The target is a RiboL-PSP-HEPN domain-containing protein from Acinetobacter.

Target sequence: MKYSDLKDELNHVDYLVNEINRIAPAKENSNLTVRGELSGLLLVAMCAIYENMIKQIMIEYADSVHSDFSYYIEKKYEKLNSKITKKDLEEYLKLFSPRKEKAFKSELERMQKYLNKVHPNEKYQPLLSWRHSYAHSKTPLTTIEEAYEHHRYAKLIIYAFNRAIECS

Starting binder: MRSRRSGTRRERRRAARRAGGNVPPELLEYILRTIRRNGPESVTPEELARDGVVYSEADVERAVELILALLAR

Predicted structure:
Amino acid sequence: MKYSDLKDELNHVDYLVNEINRIAPAKENSNLTVRGELSGLLLVAMCAIYENMIKQIMIEYADSVHSDFSYYIEKKYEKLNSKITKKDLEEYLKLFSPRKEKAFKSELERMQKYLNKVHPNEKYQPLLSWRHSYAHSKTPLTTIEEAYEHHRYAKLIIYAFNRAIECS
Amino acid sequence: MRSRRSGTRRERRRAARRAGGNVPPELLEYILRTIRRNGPESVTPEELARDGVVYSEADVERAVELILALLAR
Repeated sequence: MKYSDLKDELNHVDYLVNEINRIAPAKENSNLTVRGELSGLLLVAMCAIYENMIKQIMIEYADSVHSDFSYYIEKKYEKLNSKITKKDLEEYLKLFSPRKEKAFKSELERMQKYLNKVHPNEKYQPLLSWRHSYAHSKTPLTTIEEAYEHHRYAKLIIYAFNRAIECS
Repeated sequence: MRSRRSGTRRERRRAARRAGGNVPPELLEYILRTIRRNGPESVTPEELARDGVVYSEADVERAVELILALLAR
């Protein structure tokens, strides 16, 4: 998948955060409760975007090989059911090739070096956990600001997956 | 809907805040609850007016747009 297309889709999160902050500004204490509720919806929206990007990356790769393969992949992964952990992504890549799984792990280690030893999954996994907890309890465990900060690292996971699937 | 009242300093301050894009939090909470109970199709300016919700049409539209954008994913 082209990086510009990924970036455009992932930048929709920026739009959602900006709209929340415009409509329910954090500086007004009267917005504290509703911003908590909105943070839960934001987490769900973010994870839905990530899930869709993972599906589209796999579908487009398969389409570059053969259209019948793309159709098979689209049907196979029609519903990921929020199974987009780092480990889930490794398993998806491994089904294409062990080399792609290895490339994904190596790319994340490379990124860790440039991020002052912060592995992208250290920030990605909590996002997925907060979304899961919200789905069960409806109790927000994070803020808009914290979720949006972690989104930066979630983007790196998605970019690494896109690069890895192209590995020969 | 009635015309918005003008003339008091408090009413002018309230209007100025809303012109800056801020939406009353109680309206956002009401719309969120309504969507949870009845689905997203239940929340339009017309439906809210029928339920006796007394807020500006602009505030309702902005609130509904945000929540639907969050739910569209």

All structures and outcomes here are computed rather than measured, so any statement about binding is a prediction from a modeled interface.

What does R17L do? The binder's Arg17 sits in its first helix and has no steady contact with the target. The variant ranks about level with the starting design, which remains the incumbent. Leucine finds no steady partner either, which probably explains why trading a charge for a hydrophobic side chain matters so little here.

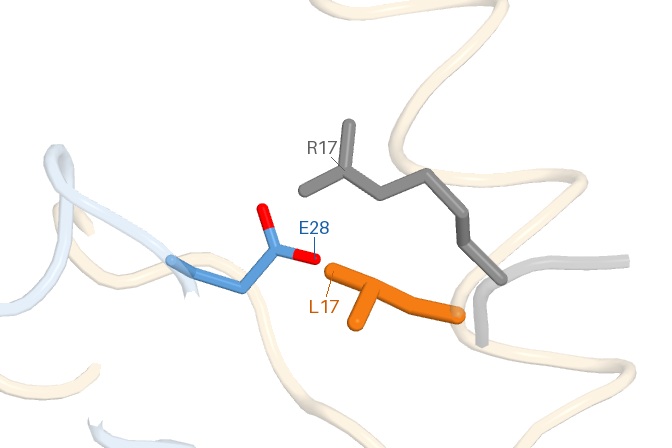
R17L near the target's Glu28, with the old side chain in gray, the new one in orange and the target in blue. In every panel, a dashed line is a polar contact in that particular model; some don't hold up in repeat predictions, and the text doesn't count them.

How does E29D/L70M fare? The binder's Glu29, in helix 2, rests against the target's Val34, close to the like charge of Glu37. Leu70, in helix 4, nestles among the target's Leu16, Ile20, Leu41 and Leu42. This variant ranks far lower, and the model cannot place it with confidence. Aspartate has less reach than glutamate and methionine is more flexible than leucine, so either could loosen the fit.

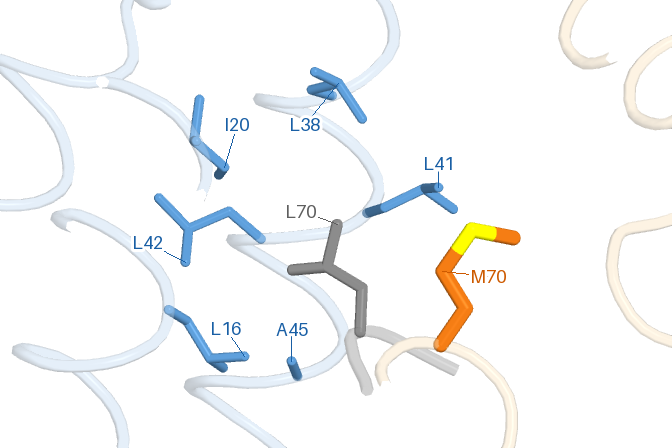
L70M laid onto the earlier pose, among the target's Leu16, Ile20, Leu41 and Leu42.

What about P25V/A69R? The binder's Pro25, early in helix 2, leans on the target's Ser30, while Ala69 in helix 4 only grazes the target's Leu16. The pair ranks lower and yields no reliable pose. Proline may help set the start of its helix, and arginine may be too large for alanine's place, but their effects cannot be separated.

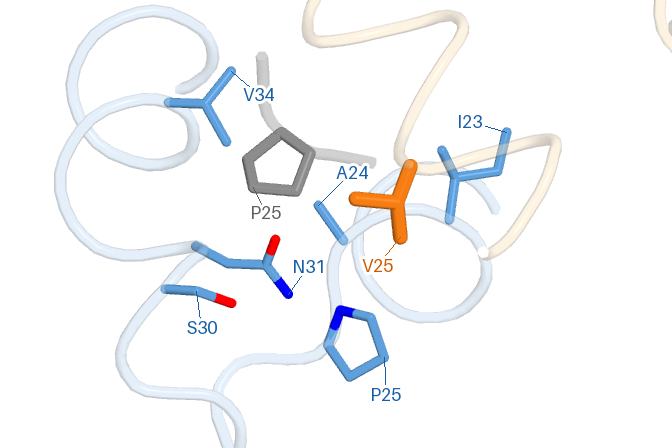
P25V laid onto the earlier pose, near the target's Ser30, Asn31 and Val34.

What happens with N22S? The binder's Asn22 lies in the loop before helix 2, against the target's Pro25. The variant ranks higher and becomes the incumbent. Ser22 keeps that contact and adds a backbone-to-backbone hydrogen bond with the target's Arg22. Since the bond uses main-chain atoms, the smaller side chain probably helps indirectly, by letting the loop settle against the target.

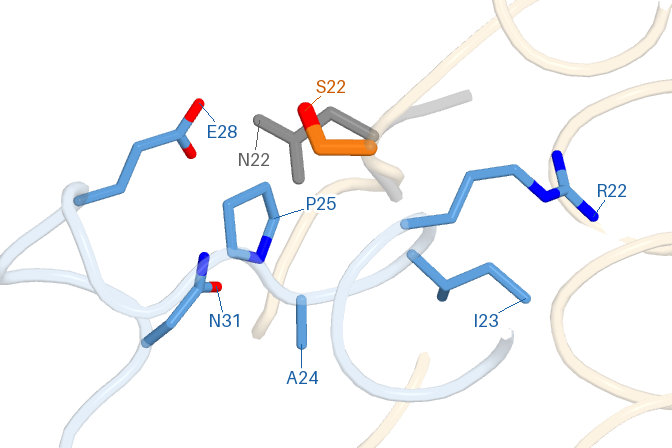
N22S beside the target's Arg22, Ile23, Ala24 and Pro25.

How does R73P compare? In the incumbent, the binder's C-terminal Arg73 forms a salt bridge with the target's Glu9 and touches Ala48 and Ile49. Proline ranks higher, and the substitution is carried forward alongside N22S. The salt bridge is gone, and Pro73 lies against the target's Ala45 and Ile49. A compact ring may suit this nonpolar surface, while an ion pair at a mobile chain end may be worth little.

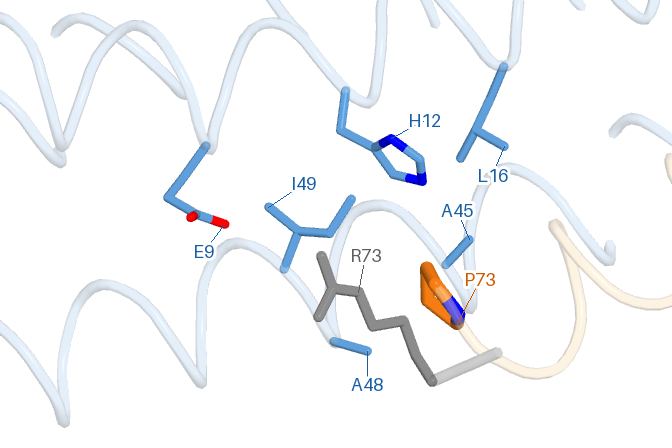
R73P with the target's Glu9, Ala45, Ala48 and Ile49.

What follows from G20W? The binder's Gly20, at the end of helix 1, just brushes the target's Arg22. The variant ranks far lower, with no dependable placement on the target. Glycine permits backbone angles that other residues resist, so tryptophan might distort the turn into the binding loop, or simply lack room.

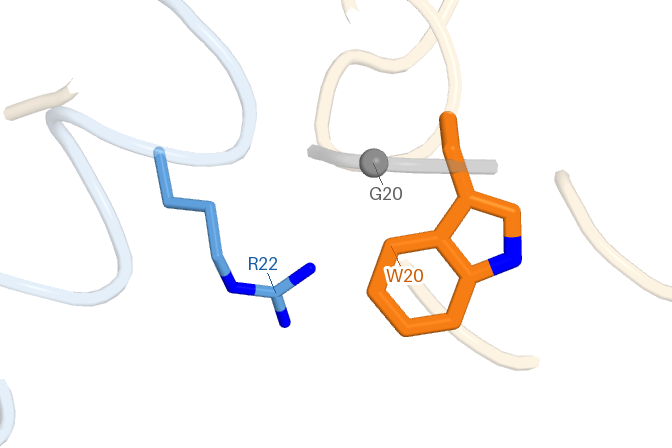
G20W next to the target's Arg22.

Where does L27Q/R36A land? Both positions are in the binder's helix 2, where Leu27 has no steady target contact and Arg36 forms a salt bridge with the target's Glu37. It ranks far lower, and its pose is uncertain. Alanine cannot make that salt bridge, and a polar glutamine could disturb the binder's own packing. Either loss, or both, could be responsible.

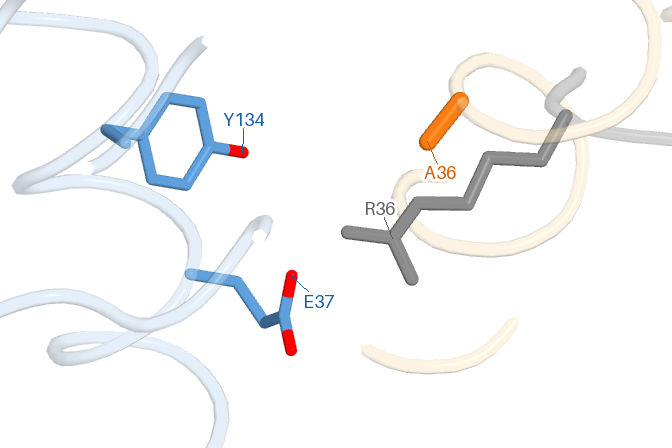
R36A with the target's Glu37 and Tyr134.

What is the effect of L66I/A69K? In the binder's helix 4, Leu66 presses against the target's Glu19, Ile20 and Ile23, and Ala69 lightly touches Leu16. The result ranks far lower. Ile66 keeps the target's Glu19 and Ile23 but loses Ile20, while Lys69 touches and hydrogen-bonds to Tyr15. Isoleucine branches nearer the backbone and may fill leucine's space poorly, though the lysine could also be costly despite its new bond.

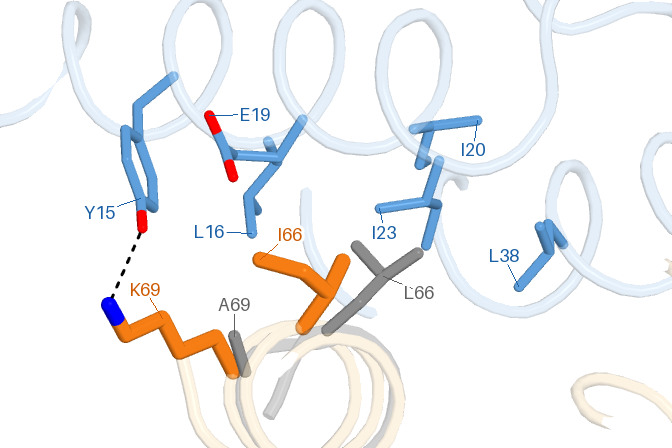
L66I/A69K facing the target's Tyr15, Leu16, Glu19, Ile20 and Ile23.

And E47R/V64I? Neither the binder's Glu47, in helix 3, nor Val64, in helix 4, makes steady contact with the target. This variant ranks higher and takes over as incumbent, keeping N22S and R73P. The new residues also stay clear of the target, so contacts do not explain the gain. A change in overall charge or internal packing is possible, but neither substitution can be credited alone.

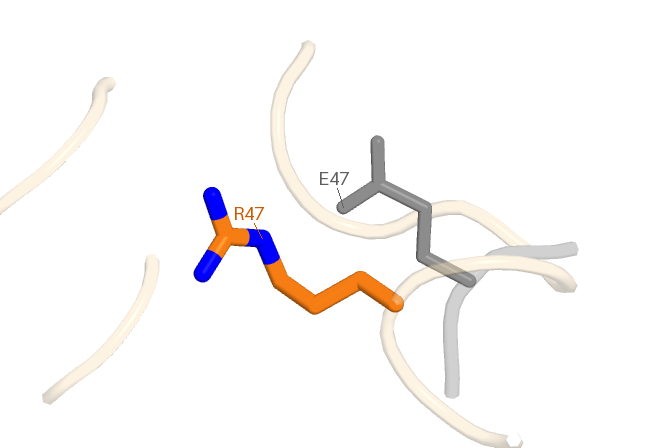
E47R, with the old binder laid onto the new pose and no target residue close enough to draw.

What does R36Y bring? In the incumbent, the binder's Arg36 pairs with the target's Glu37 and also hydrogen-bonds to Tyr134. With tyrosine there, the design ranks far lower. Tyr36 holds no steady contact with the target. This site appears to want a long, positively charged hydrogen-bond donor, which would also fit the earlier result with alanine.

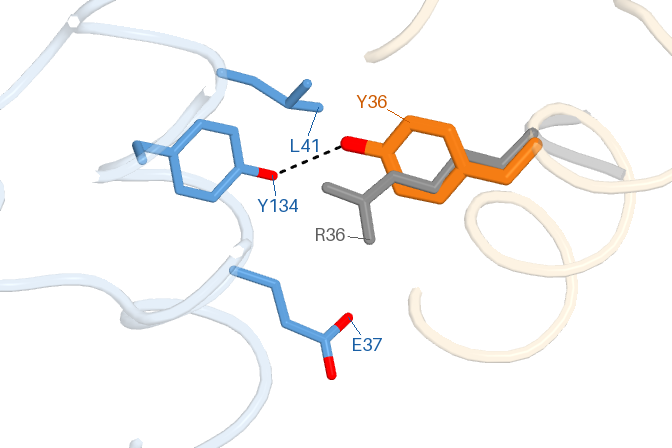
R36Y near the target's Glu37, Leu41 and Tyr134.

What if P73R restores the original last residue? The binder's Pro73 currently sits against the target's Ala45 and Ile49. The variant ranks about the same, so the incumbent keeps its proline. This time Arg73 only skims the target's Ala48. Proline's earlier advantage may depend on the rest of the sequence, which now includes E47R/V64I, and this position seems fairly forgiving.

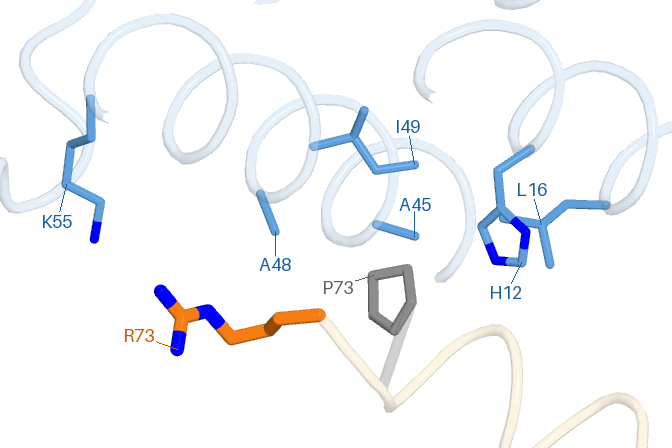
P73R near the target's Ala45, Ala48 and Ile49.

How does the design respond to L70G? The binder's Leu70 occupies the hydrophobic patch formed by the target's Leu16, Ile20, Leu41 and Leu42. Glycine ranks far lower. The binder adopts a different pose, in which the backbone of Gly70 hydrogen-bonds to the target's Arg152. Removing the side chain probably takes away an anchor for the original pose, and glycine may weaken the helix too.

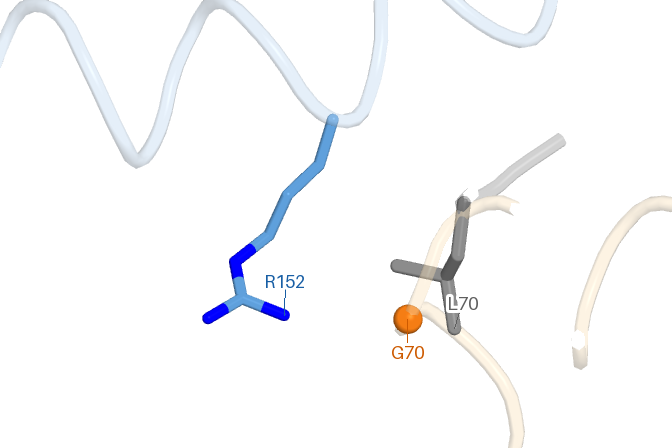
L70G and the target's Arg152, with the old binder laid onto the new pose.

What comes of V23R/L71P? The binder's Val23, in the loop, lies against the target's Ile23 and shares a backbone hydrogen bond with it. Leu71, late in helix 4, makes only glancing contact with the target's Leu41. Together the substitutions rank far lower, and no trustworthy pose emerges. Arginine brings charge to a nonpolar contact, while proline could break the helix right beside Leu70. Either is a plausible cause.

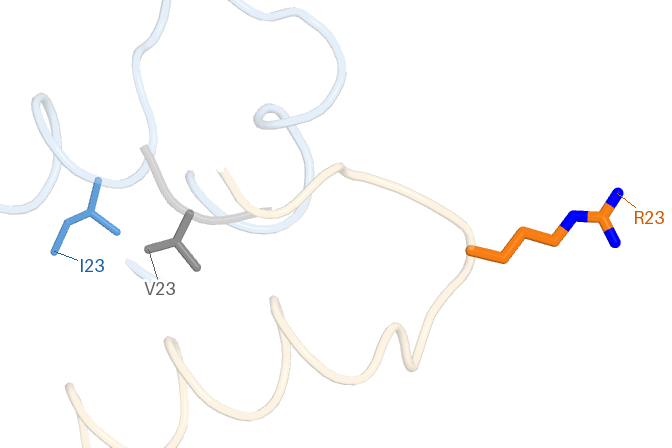
V23R laid onto the earlier pose, beside the target's Ile23.

How do P25V and P73R behave together? The binder's Pro25 touches the target's Ser30, and its Pro73 touches Ala45 and Ile49. P25V/P73R ranks far lower. Val25 reaches the target's Ser30 and Val34, Arg73 bridges to Glu9 and touches Ile49, and the binder's Leu32 picks up the target's Leu38. Meanwhile the binder's Arg36 loses its hydrogen bond to the target's Tyr134. Because P73R alone was neutral, suspicion falls on P25V or the combination, perhaps through a shift of helix 2.

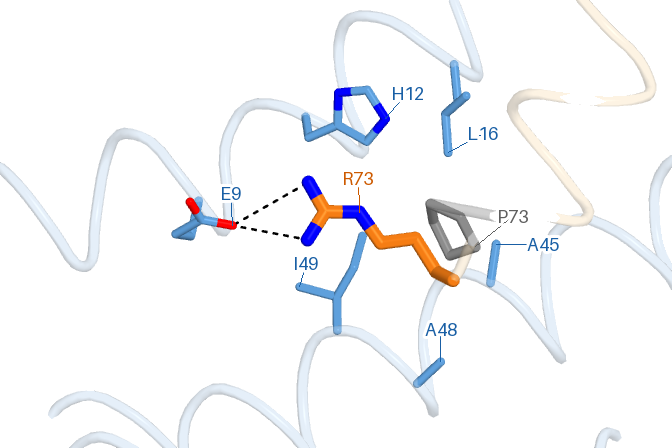
P73R with the target's Glu9, Ala45, Ala48 and Ile49.

Where does L70V rank? Once more the starting point is the binder's Leu70, set among the target's Leu16, Ile20, Leu41 and Leu42. It ranks far lower, and the model settles on no convincing pose. Valine is hydrophobic, but shorter and less comfortable in a helix. Taken with the glycine and methionine variants, this suggests that leucine's reach and shape matter as well as its greasiness.

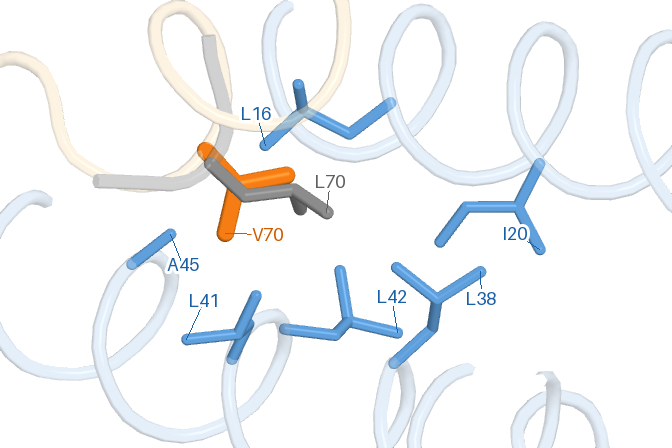
L70V facing the target's Leu16, Ile20, Leu41 and Leu42.

What does A69F change? The binder's Ala69 makes only faint contact with the target's Leu16. The variant ranks lower than the incumbent. Phe69 does pack against the target's Tyr15, but an added contact need not improve the overall fit. Arginine and lysine here also appeared in lower-ranking variants, so a large side chain may interfere with how helix 4 sits.

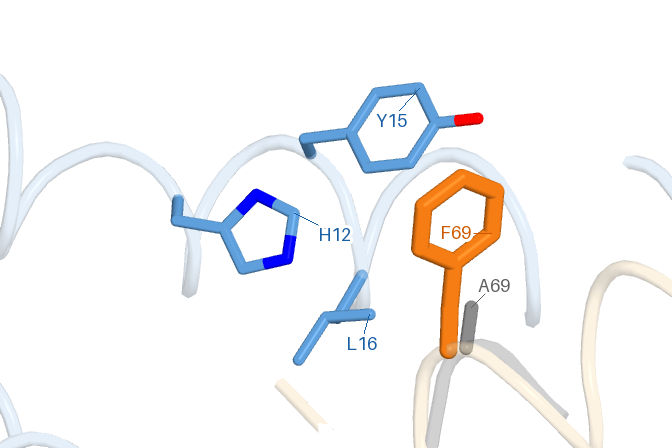
A69F near the target's His12, Tyr15 and Leu16.

What about G21R/P25V? The binder's Gly21, in the loop, brushes the target's Arg22 and Ile23, and its Pro25 rests on Ser30. This pair ranks lower. Arg21 barely reaches the target's Arg22, and Val25 again contacts Ser30 and Val34. The binder's Glu29 and Arg62 are no longer near the like charges of the target's Glu37 and Arg22, but Arg36 again loses its bond to Tyr134. That repeated loss hints that valine repositions helix 2, although P25V is never tested alone and replacing the glycine may also matter.

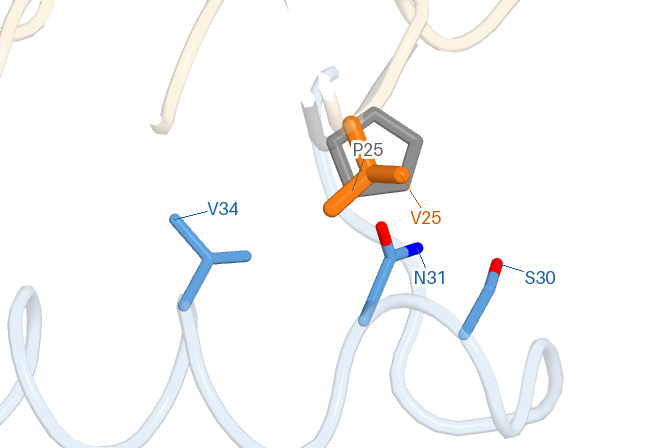
P25V with the target's Ser30, Asn31 and Val34.

The best design overall carries N22S, E47R, V64I and R73P. It ranks far higher than the start, and its interface is predicted with confidence.

Final binder: MRSRRSGTRRERRRAARRAGGSVPPELLEYILRTIRRNGPESVTPERLARDGVVYSEADVERAIELILALLAP

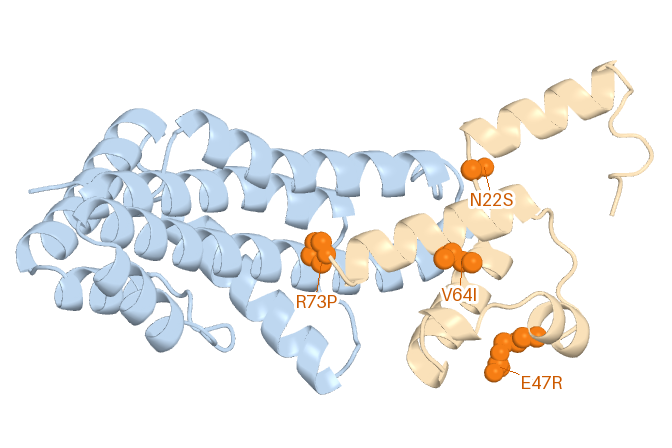
The final complex, with the target in pale blue, the binder in pale orange and the side chains that differ from the start as orange spheres.

The predictions favor a binder that covers this target's hydrophobic surface with well-fitting leucines. Leu70 has the strongest support, sitting among the target's Leu16, Ile20, Leu41 and Leu42. The binder's Leu66 covers the target's Glu19, Ile20 and Ile23, while Leu28 meets Ile23 and Val34, though Leu28 is never varied. At the polar edge, the binder's Arg36 supplies the charge and reach to engage the target's Glu37 and Tyr134.

In the binder's loop, the models favor serine at 22 and retain valine at 23, making backbone hydrogen bonds to the target's Arg22 and Ile23. They also favor keeping glycine at binder position 20, alanine at 69 and, less certainly, glycine at 21 and proline at 25. Position 73 accepts proline or arginine, and Arg47 and Ile64 help as a pair without steady target contact.

The predictions argue against shortening Leu70, removing the charge at 36, or adding bulk at 20 or 69. Several lower-ranking variants gain contacts, so a new one appears worth having only if the existing hydrophobic fit and hydrogen bonds survive.